Biochemist: The target is a NUDIX domain-containing protein from Bacillota: MNETITFNIKLEEPLLKQDYHKINKREAVRAVILKDNKILLVHSRKGDYKFPGGGMEGDETHSQALKREVAEETGYTNIEVIKNLGRVLEEKSDEFESNCLFSMSSTYYLCRLASEETSTMNLDKYEADLDFVPVWITVEEAIQQNEALIQNIKNNSWLKRETLVLKRLKEAKA

The starting binder is a nanobody: QVQLVESGGGLVQAGGSLRLSCAASGSIVSIDSAGWYRQAPGKQRELVAAINADSFLNYADSVKGRFTLSRDNAKNTVYLQMNSLKPEDTAVYYCNVRDYGEYWGQGTQVTVSS

A model of the two together, with the target as the first chain:
Amino acid sequence: MNETITFNIKLEEPLLKQDYHKINKREAVRAVILKDNKILLVHSRKGDYKFPGGGMEGDETHSQALKREVAEETGYTNIEVIKNLGRVLEEKSDEFESNCLFSMSSTYYLCRLASEETSTMNLDKYEADLDFVPVWITVEEAIQQNEALIQNIKNNSWLKRETLVLKRLKEAKA
Amino acid sequence: QVQLVESGGGLVQAGGSLRLSCAASGSIVSIDSAGWYRQAPGKQRELVAAINADSFLNYADSVKGRFTLSRDNAKNTVYLQMNSLKPEDTAVYYCNVRDYGEYWGQGTQVTVSS
Repeated sequence: MNETITFNIKLEEPLLKQDYHKINKREAVRAVILKDNKILLVHSRKGDYKFPGGGMEGDETHSQALKREVAEETGYTNIEVIKNLGRVLEEKSDEFESNCLFSMSSTYYLCRLASEETSTMNLDKYEADLDFVPVWITVEEAIQQNEALIQNIKNNSWLKRETLVLKRLKEAKA
Repeated sequence: QVQLVESGGGLVQAGGSLRLSCAASGSIVSIDSAGWYRQAPGKQRELVAAINADSFLNYADSVKGRFTLSRDNAKNTVYLQMNSLKPEDTAVYYCNVRDYGEYWGQGTQVTVSS
């Protein structure tokens, strides 16, 4: 994987309004963990692949949030955060709050397993119900599976985001 | 075809608790995003609580710390736990659920007496 890649991608819905009265800003961090030409992703019963990660909590640094999310979703307890690979900014009308812009920044970090030590995962109810499982898979295979699902799961904008980032990682490898 | 069934409303004294349920049936795959709205007589419908597919929660300021939204995809159900209820919480509560489309419940009355 090209260690110098940096991306800054904006995903916004078509015909986005320009005069929202409120912005709901959210911040998430996501881990890119590579080993032996495979990437560590989280697979759900729906068949999709996602980067380990999630929203910031409390006063966490990005590194603290990454380590917590990776441990919770994959069980790996020892990662090193190497560098920022890029960011995806998603903007759309808020699903629930009228006249409100939803704006989420997902920052992707190159990480490395410092050891293969694992502990019990700590999935929330939604994740457990969808049988979230950590999987080592090639970037190419993950893209293929996610693209097949995008046609069938319409209310899944994170699937488009995750697949776009996987494609950028594939391009950097060439 | 998705149908939402709301339950758990009713009459409760101030300071009490209620748990609203919104069960989705039909061809739903999963509850990816969901929310609760409320509307008191003569007032506009307002958002009470919502959760999106990345598990980000949004609560109205008037209910923070008292209300808790959760979802249970094993039962295709969204919950709103309402604690420390106040007369100002009196309203019809509506569930909104999203998967392929957007679906609304018919509403359940919550009445909080002083």

Which site are we looking at?

Structural biologist: The target's strands contribute Arg26, Arg30 and Lys50, its helices Tyr126 and Trp158, and an acidic loop Asp94 to Glu97. Every structure and binding outcome here is computed, not measured. Numbering runs sequentially along each chain, without an antibody scheme.

Biochemist: Tell me whether p.Ser33Val, in the binder's CDR1, affects binding.

Structural biologist: It seems to: predicted binding weakens. Valine trades a hydroxyl for hydrophobic bulk, but neither the starting design nor this mutant docks reliably, so contacts offer no explanation.

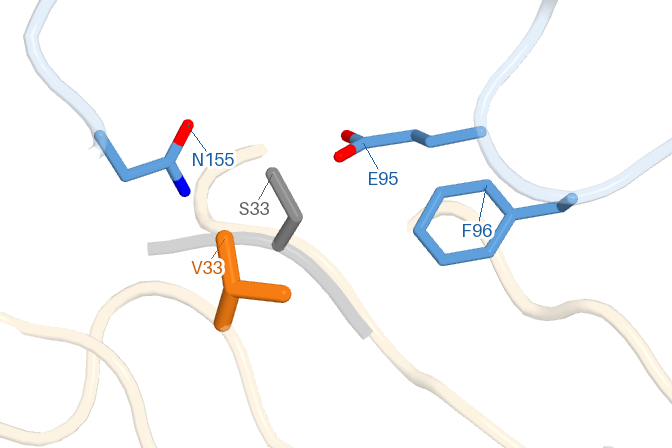
The p.Ser33Val replacement, old side chain gray and new orange, with target Glu95, Phe96 and Asn155 in blue. The close-ups each come from a single predicted structure, whose polar contacts are dashed; the discussion ignores those that don't recur across predictions.

Biochemist: Does p.Ser33Thr make the binder stickier?

Structural biologist: No, it is predicted to be less sticky, again without a settled pose. Threonine keeps the hydroxyl, so the branching it shares with valine may be the trouble.

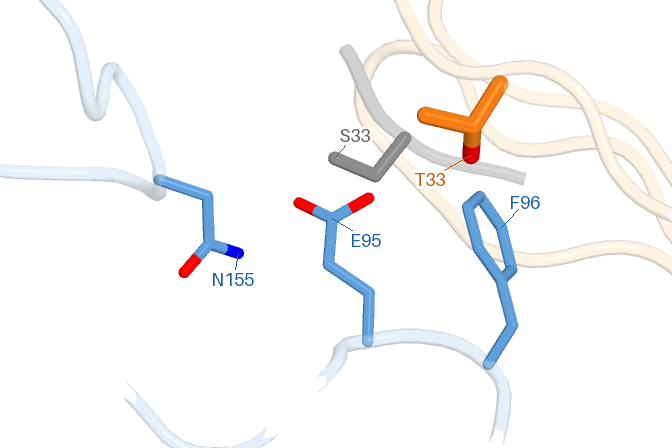
The p.Ser33Thr replacement with target Glu95, Phe96 and Asn155.

Biochemist: With p.Asp32Ser and p.Phe56Tyr, would binding get stronger?

Structural biologist: No, it is expected to weaken. CDR1 loses a charge and CDR2 gains a hydroxyl, but the placement is too uncertain to blame either.

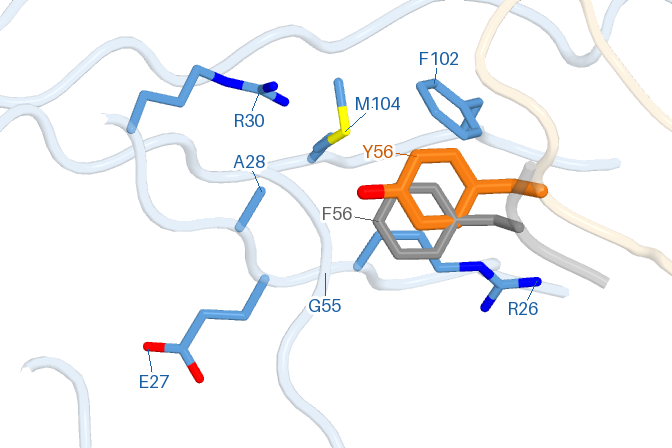
The p.Phe56Tyr replacement with target Arg26, Arg30, Phe102 and Met104.

Biochemist: How does p.Ala53Ile with p.Arg98Tyr compare with the starting design?

Structural biologist: Its predicted affinity matches closely. Ile53 in CDR2 rests against target Trp158, and Tyr98 in CDR3 against target Glu95 and Phe96. These contacts bring no clear advantage, so the starting design remains the template we build on.

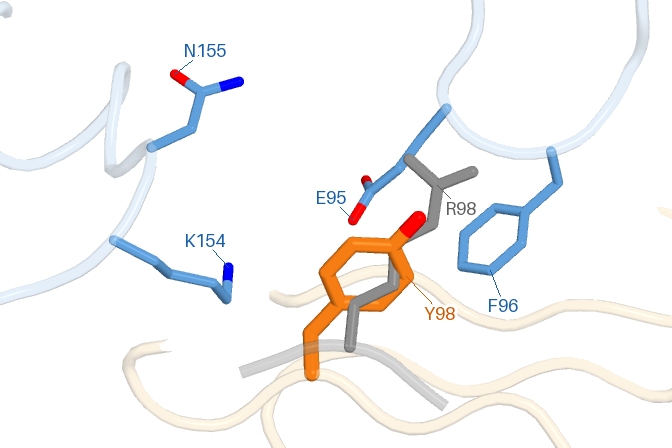
The p.Arg98Tyr replacement with target Glu95, Phe96, Lys154 and Asn155.

Biochemist: Say whether p.Ala34Met with p.Ala53Trp hurts or helps.

Structural biologist: It hurts predicted binding. Small side chains in CDR1 and CDR2 become bulky, but no dependable pose shows what they meet.

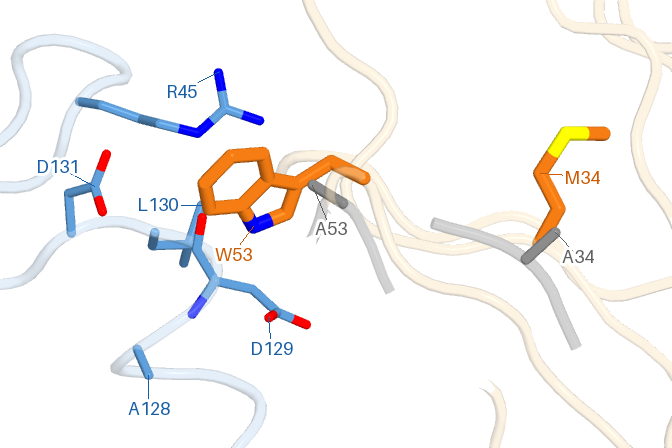
The p.Ala53Trp and p.Ala34Met replacements with target Arg45, Asp129 and Leu130, the old binder laid onto the new pose.

Biochemist: Is p.Phe56Ser with p.Tyr100Leu worth pursuing?

Structural biologist: No, it is predicted to bind worse. CDR2 and CDR3 each lose an aromatic ring, though the uncertain docking leaves the cause open.

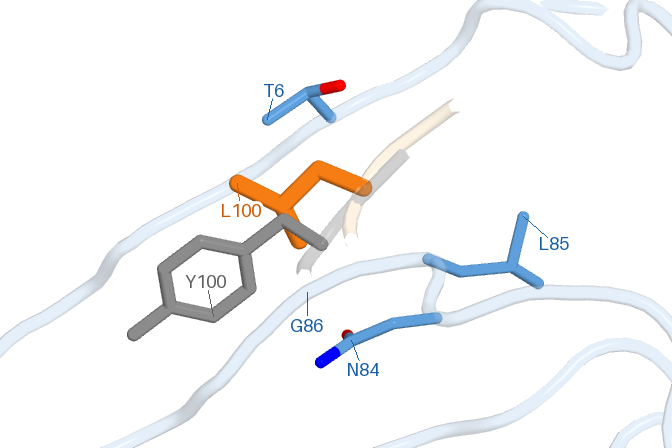
The p.Tyr100Leu replacement with target Thr6, Asn84 and Leu85, the old binder laid onto the new pose.

Biochemist: Tell me whether p.Ala34Phe with p.Asn58Arg affects binding.

Structural biologist: It seems to: predicted binding improves, and a defined pose appears. Phe34 in CDR1 lies against target Tyr126, while Arg58 in CDR2 forms salt bridges with target Asp94 and Glu97. Aromatic packing and charge pairing could both contribute. This mutant becomes the template.

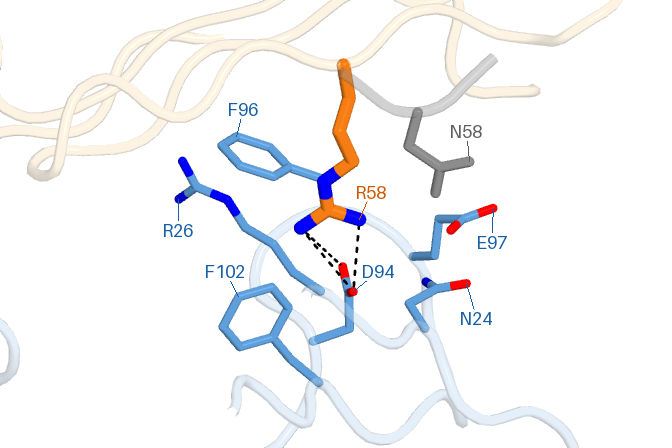
The p.Asn58Arg replacement with target Arg26, Asp94, Phe96 and Glu97.

Biochemist: Do p.Phe34Ile and p.Arg98Lys make it stickier?

Structural biologist: No, less sticky in the model. The template's Phe34 meets target Tyr126, and its Arg98 hydrogen-bonds to the backbone of target Glu95. The mutant has no reliable placement, perhaps for want of the ring, the guanidinium group or both.

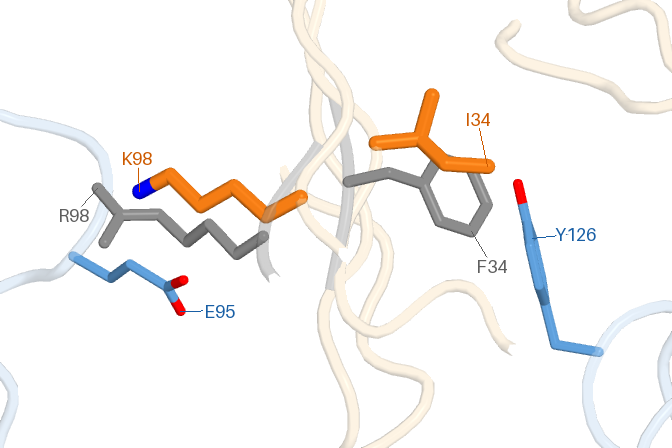
The p.Arg98Lys and p.Phe34Ile replacements with target Glu95 and Tyr126.

Biochemist: If it carried p.Phe34Gly and p.Phe56Tyr, would binding strengthen?

Structural biologist: No, predicted binding weakens and the pose becomes uncertain. Glycine removes the ring touching target Tyr126, and tyrosine adds a hydroxyl where binder Phe56 meets target Arg26 and Phe102. Either could be responsible.

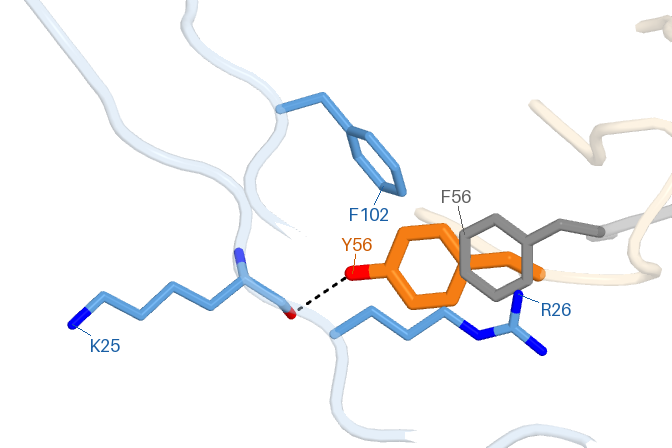
The p.Phe56Tyr replacement with target Lys25, Arg26 and Phe102.

Biochemist: How does p.Ile28Val with p.Phe56Met compare in affinity?

Structural biologist: It is predicted to outperform the template, and takes its place. Binder position 28, in CDR1, makes no consistent contact either way, while Met56 keeps the packing against target Arg26 and Phe102.

Elsewhere, binder Asp32 gains a salt bridge to target Arg45, and binder Asn52 meets target Glu95. Binder Arg71 leaves target Tyr126 and nears the like-charged Arg45, and binder Tyr100 leaves target Lys154. Flexible methionine may let the interface resettle, but its effect isn't isolated.

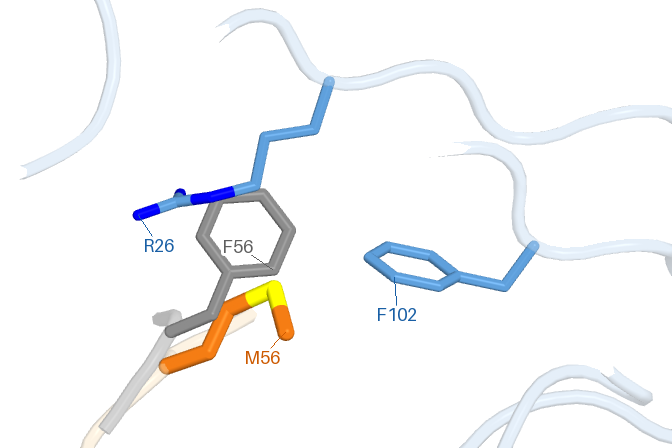
The p.Phe56Met replacement with target Arg26 and Phe102.

Biochemist: Does p.Ser30Trp with p.Arg58Lys hurt or help?

Structural biologist: It hurts predicted binding badly, leaving no trustworthy pose. Ser30 in CDR1 only grazes target Arg45, whereas binder Arg58 bridges to target Asp94 and Glu97 and leans on Asn24 and Phe96. Lysine keeps the charge but may not span both acids, and tryptophan may not fit.

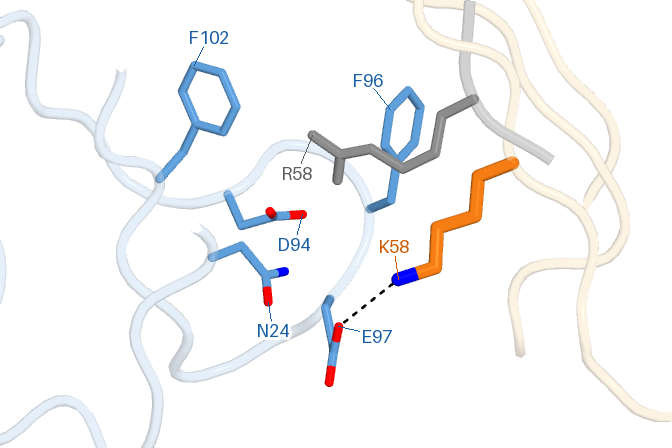
The p.Arg58Lys replacement with target Asn24, Asp94, Phe96 and Glu97.

Biochemist: Is the p.Leu57Phe mutant worth pursuing?

Structural biologist: No, its computed binding is far worse. Leu57 in CDR2 sits against target Tyr126, and with phenylalanine the docking becomes unreliable. That spot may be too tight for a rigid ring.

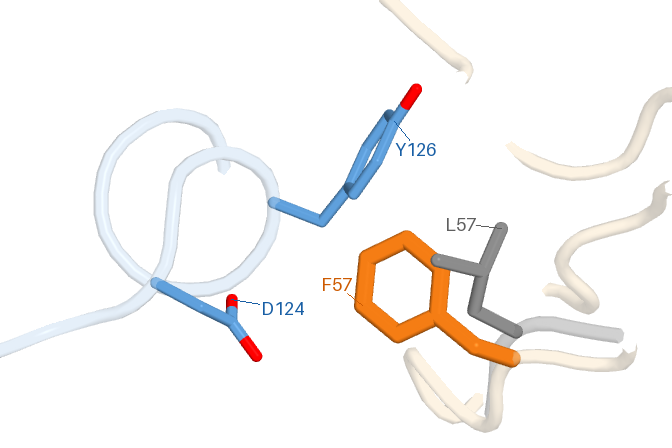
The p.Leu57Phe replacement with target Asp124 and Tyr126.

Biochemist: Tell me whether p.Ala53Phe affects binding.

Structural biologist: It seems to: predicted binding weakens sharply, with no settled pose. Binder Ala53 makes a backbone hydrogen bond with target Lys46 and nestles against Trp158. A ring probably crowds that close approach, although isoleucine is tolerated in the earlier double mutant.

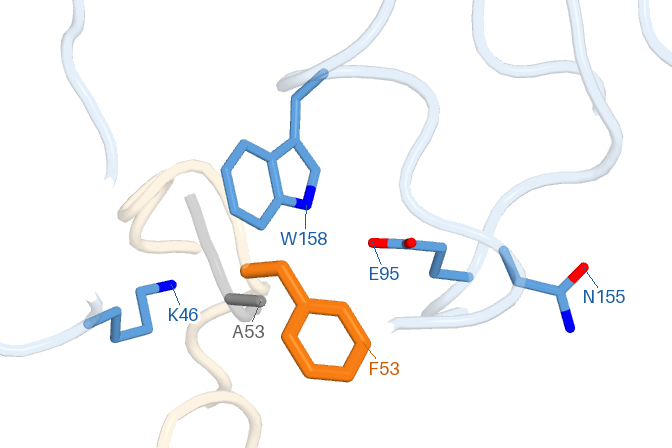
The p.Ala53Phe replacement with target Lys46, Glu95 and Trp158.

Biochemist: Does p.Asn52Asp make the binder stickier?

Structural biologist: Yes, much stickier by prediction, and it becomes the template. Asn52 in CDR2 hydrogen-bonds to target Glu95 and touches both it and Phe96; aspartate keeps only the Phe96 contact. Binder Ser33 now hydrogen-bonds to that glutamate, and binder Asp54 gains a salt bridge to target Arg30 and a backbone hydrogen bond with Lys50.

Binder Asp32 loses its bridge to target Arg45, and binder Met56 parts from target Phe102, but binder Arg71 also escapes that arginine's like charge. The benefit plausibly comes from this rearrangement, since the new carboxylate forms no salt bridge itself.

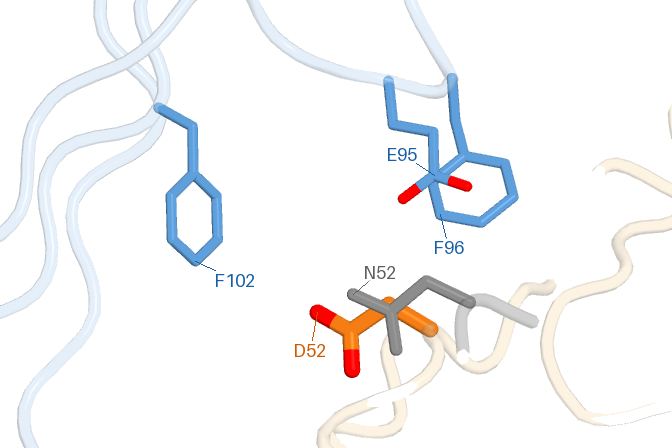
The p.Asn52Asp replacement with target Glu95, Phe96 and Phe102.

Biochemist: With p.Ser55Phe, would binding get stronger?

Structural biologist: No, it is expected to weaken greatly. Ser55 in CDR2 touches target Phe132, and phenylalanine reaches Leu130 too. Binder Asp32 gains a salt bridge to target Lys46, but binder Ala53 and Asp54 lose their backbone hydrogen bonds with target Lys46 and Lys50, and binder Arg71 leaves target Asp129. The ring may pry the loop away.

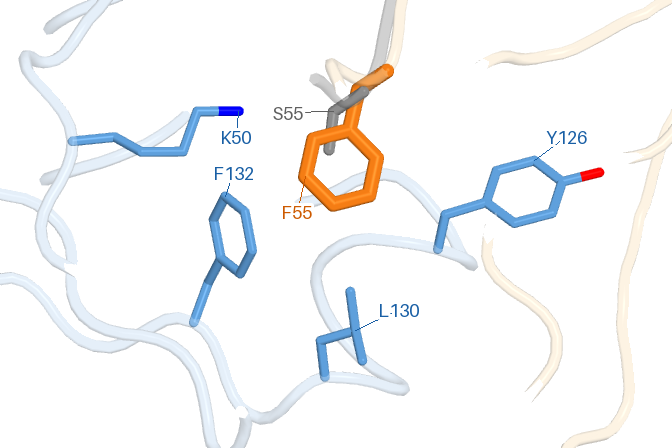
The p.Ser55Phe replacement with target Lys50, Tyr126, Leu130 and Phe132.

Biochemist: How does p.Asp32Glu with p.Ala53Lys compare with the template?

Structural biologist: It falls far short in predicted affinity and docks unreliably. The template's Asp32 and Ala53 both contact target Lys46, and the alanine also meets Trp158. Lysine could bring crowding and repulsion there, though the longer glutamate may share the blame.

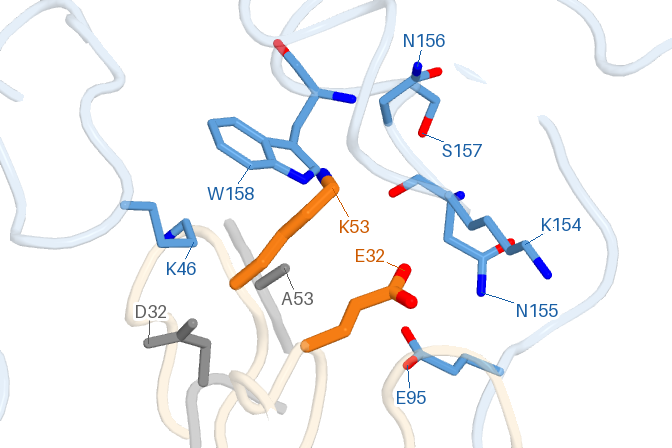
The p.Ala53Lys and p.Asp32Glu replacements with target Lys46, Glu95 and Trp158, the mutant laid onto the template's pose.

Biochemist: Say whether p.Arg58Val hurts or helps.

Structural biologist: It hurts modelled binding severely. Valine gives up the salt bridges to target Asp94 and Glu97 and merely brushes Arg26. Those bridges apparently outweigh any repulsion between binder Arg58 and target Arg26.

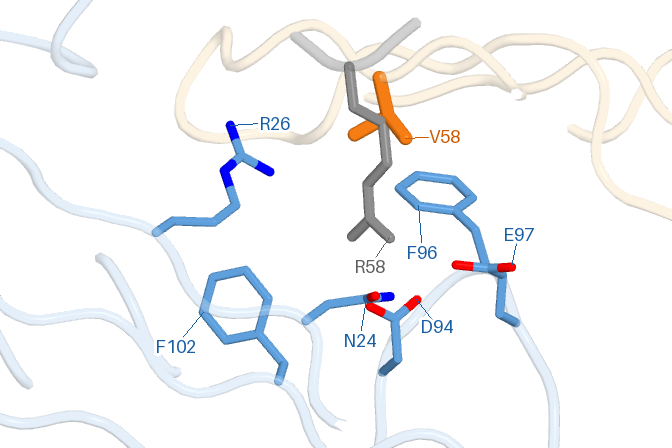
The p.Arg58Val replacement with target Arg26, Asp94 and Glu97.

Biochemist: Is p.Asp32Asn with p.Arg58Lys worth pursuing?

Structural biologist: No, predicted binding is far worse, with no dependable pose. Asparagine removes a negative charge beside target Lys46, and lysine replaces the arginine bridging target Asp94 and Glu97. Both mutants with Lys58 fare badly, suggesting charge alone is insufficient, but each carries a second replacement.

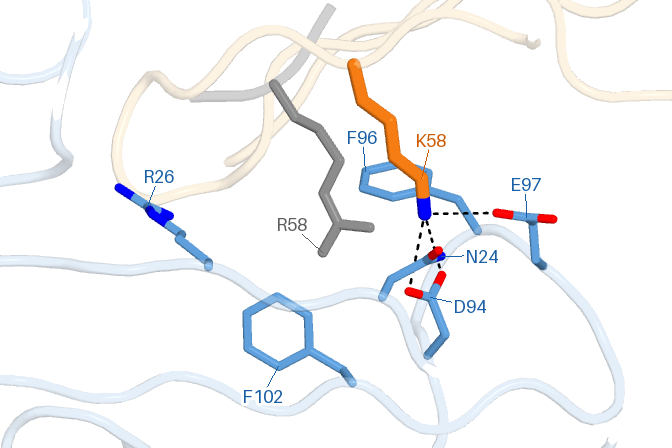
The p.Arg58Lys replacement with target Arg26, Asp94, Phe96 and Glu97.

Biochemist: Which design comes out best overall?

Structural biologist: The one carrying p.Ile28Val, p.Ala34Phe, p.Asn52Asp, p.Phe56Met and p.Asn58Arg, with a confidently modelled interface and far better predicted binding than the start: QVQLVESGGGLVQAGGSLRLSCAASGSVVSIDSFGWYRQAPGKQRELVAAIDADSMLRYADSVKGRFTLSRDNAKNTVYLQMNSLKPEDTAVYYCNVRDYGEYWGQGTQVTVSS

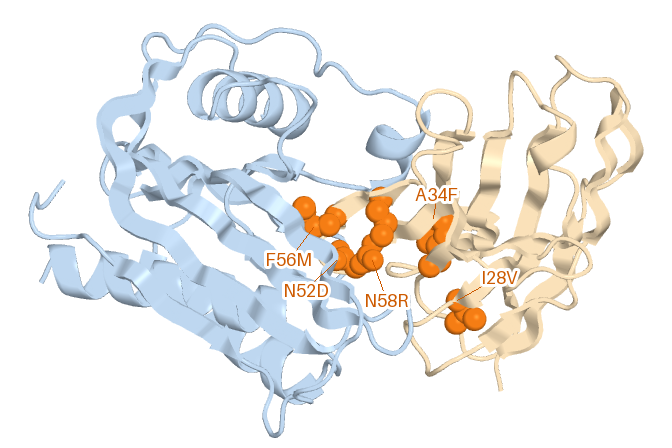
The whole final complex, target pale blue and binder pale orange, with side chains that differ from the start as orange spheres.

Biochemist: So what does this target want from a binder?

Structural biologist: The predictions favor a CDR2 that complements two oppositely charged patches: Arg58 for target Asp94 and Glu97, and Asp54 for target Arg30, Lys50 and Arg161. Around these, they favor aspartate at binder position 52, small residues at 53 and 55, and leucine at 57 against target Tyr126. Binder Met56, now against target Met104, and Phe34, which has no clear final contact, are supported only by paired replacements.

Target Phe96 is surrounded by the binder's framework Tyr37 and Leu47 together with Ala50, Asp52 and Arg98, while binder Ser33 and Arg98 hydrogen-bond to target Glu95. The predictions argue against aromatic bulk at binder positions 53, 55 and 57, and against giving up the arginine at 58.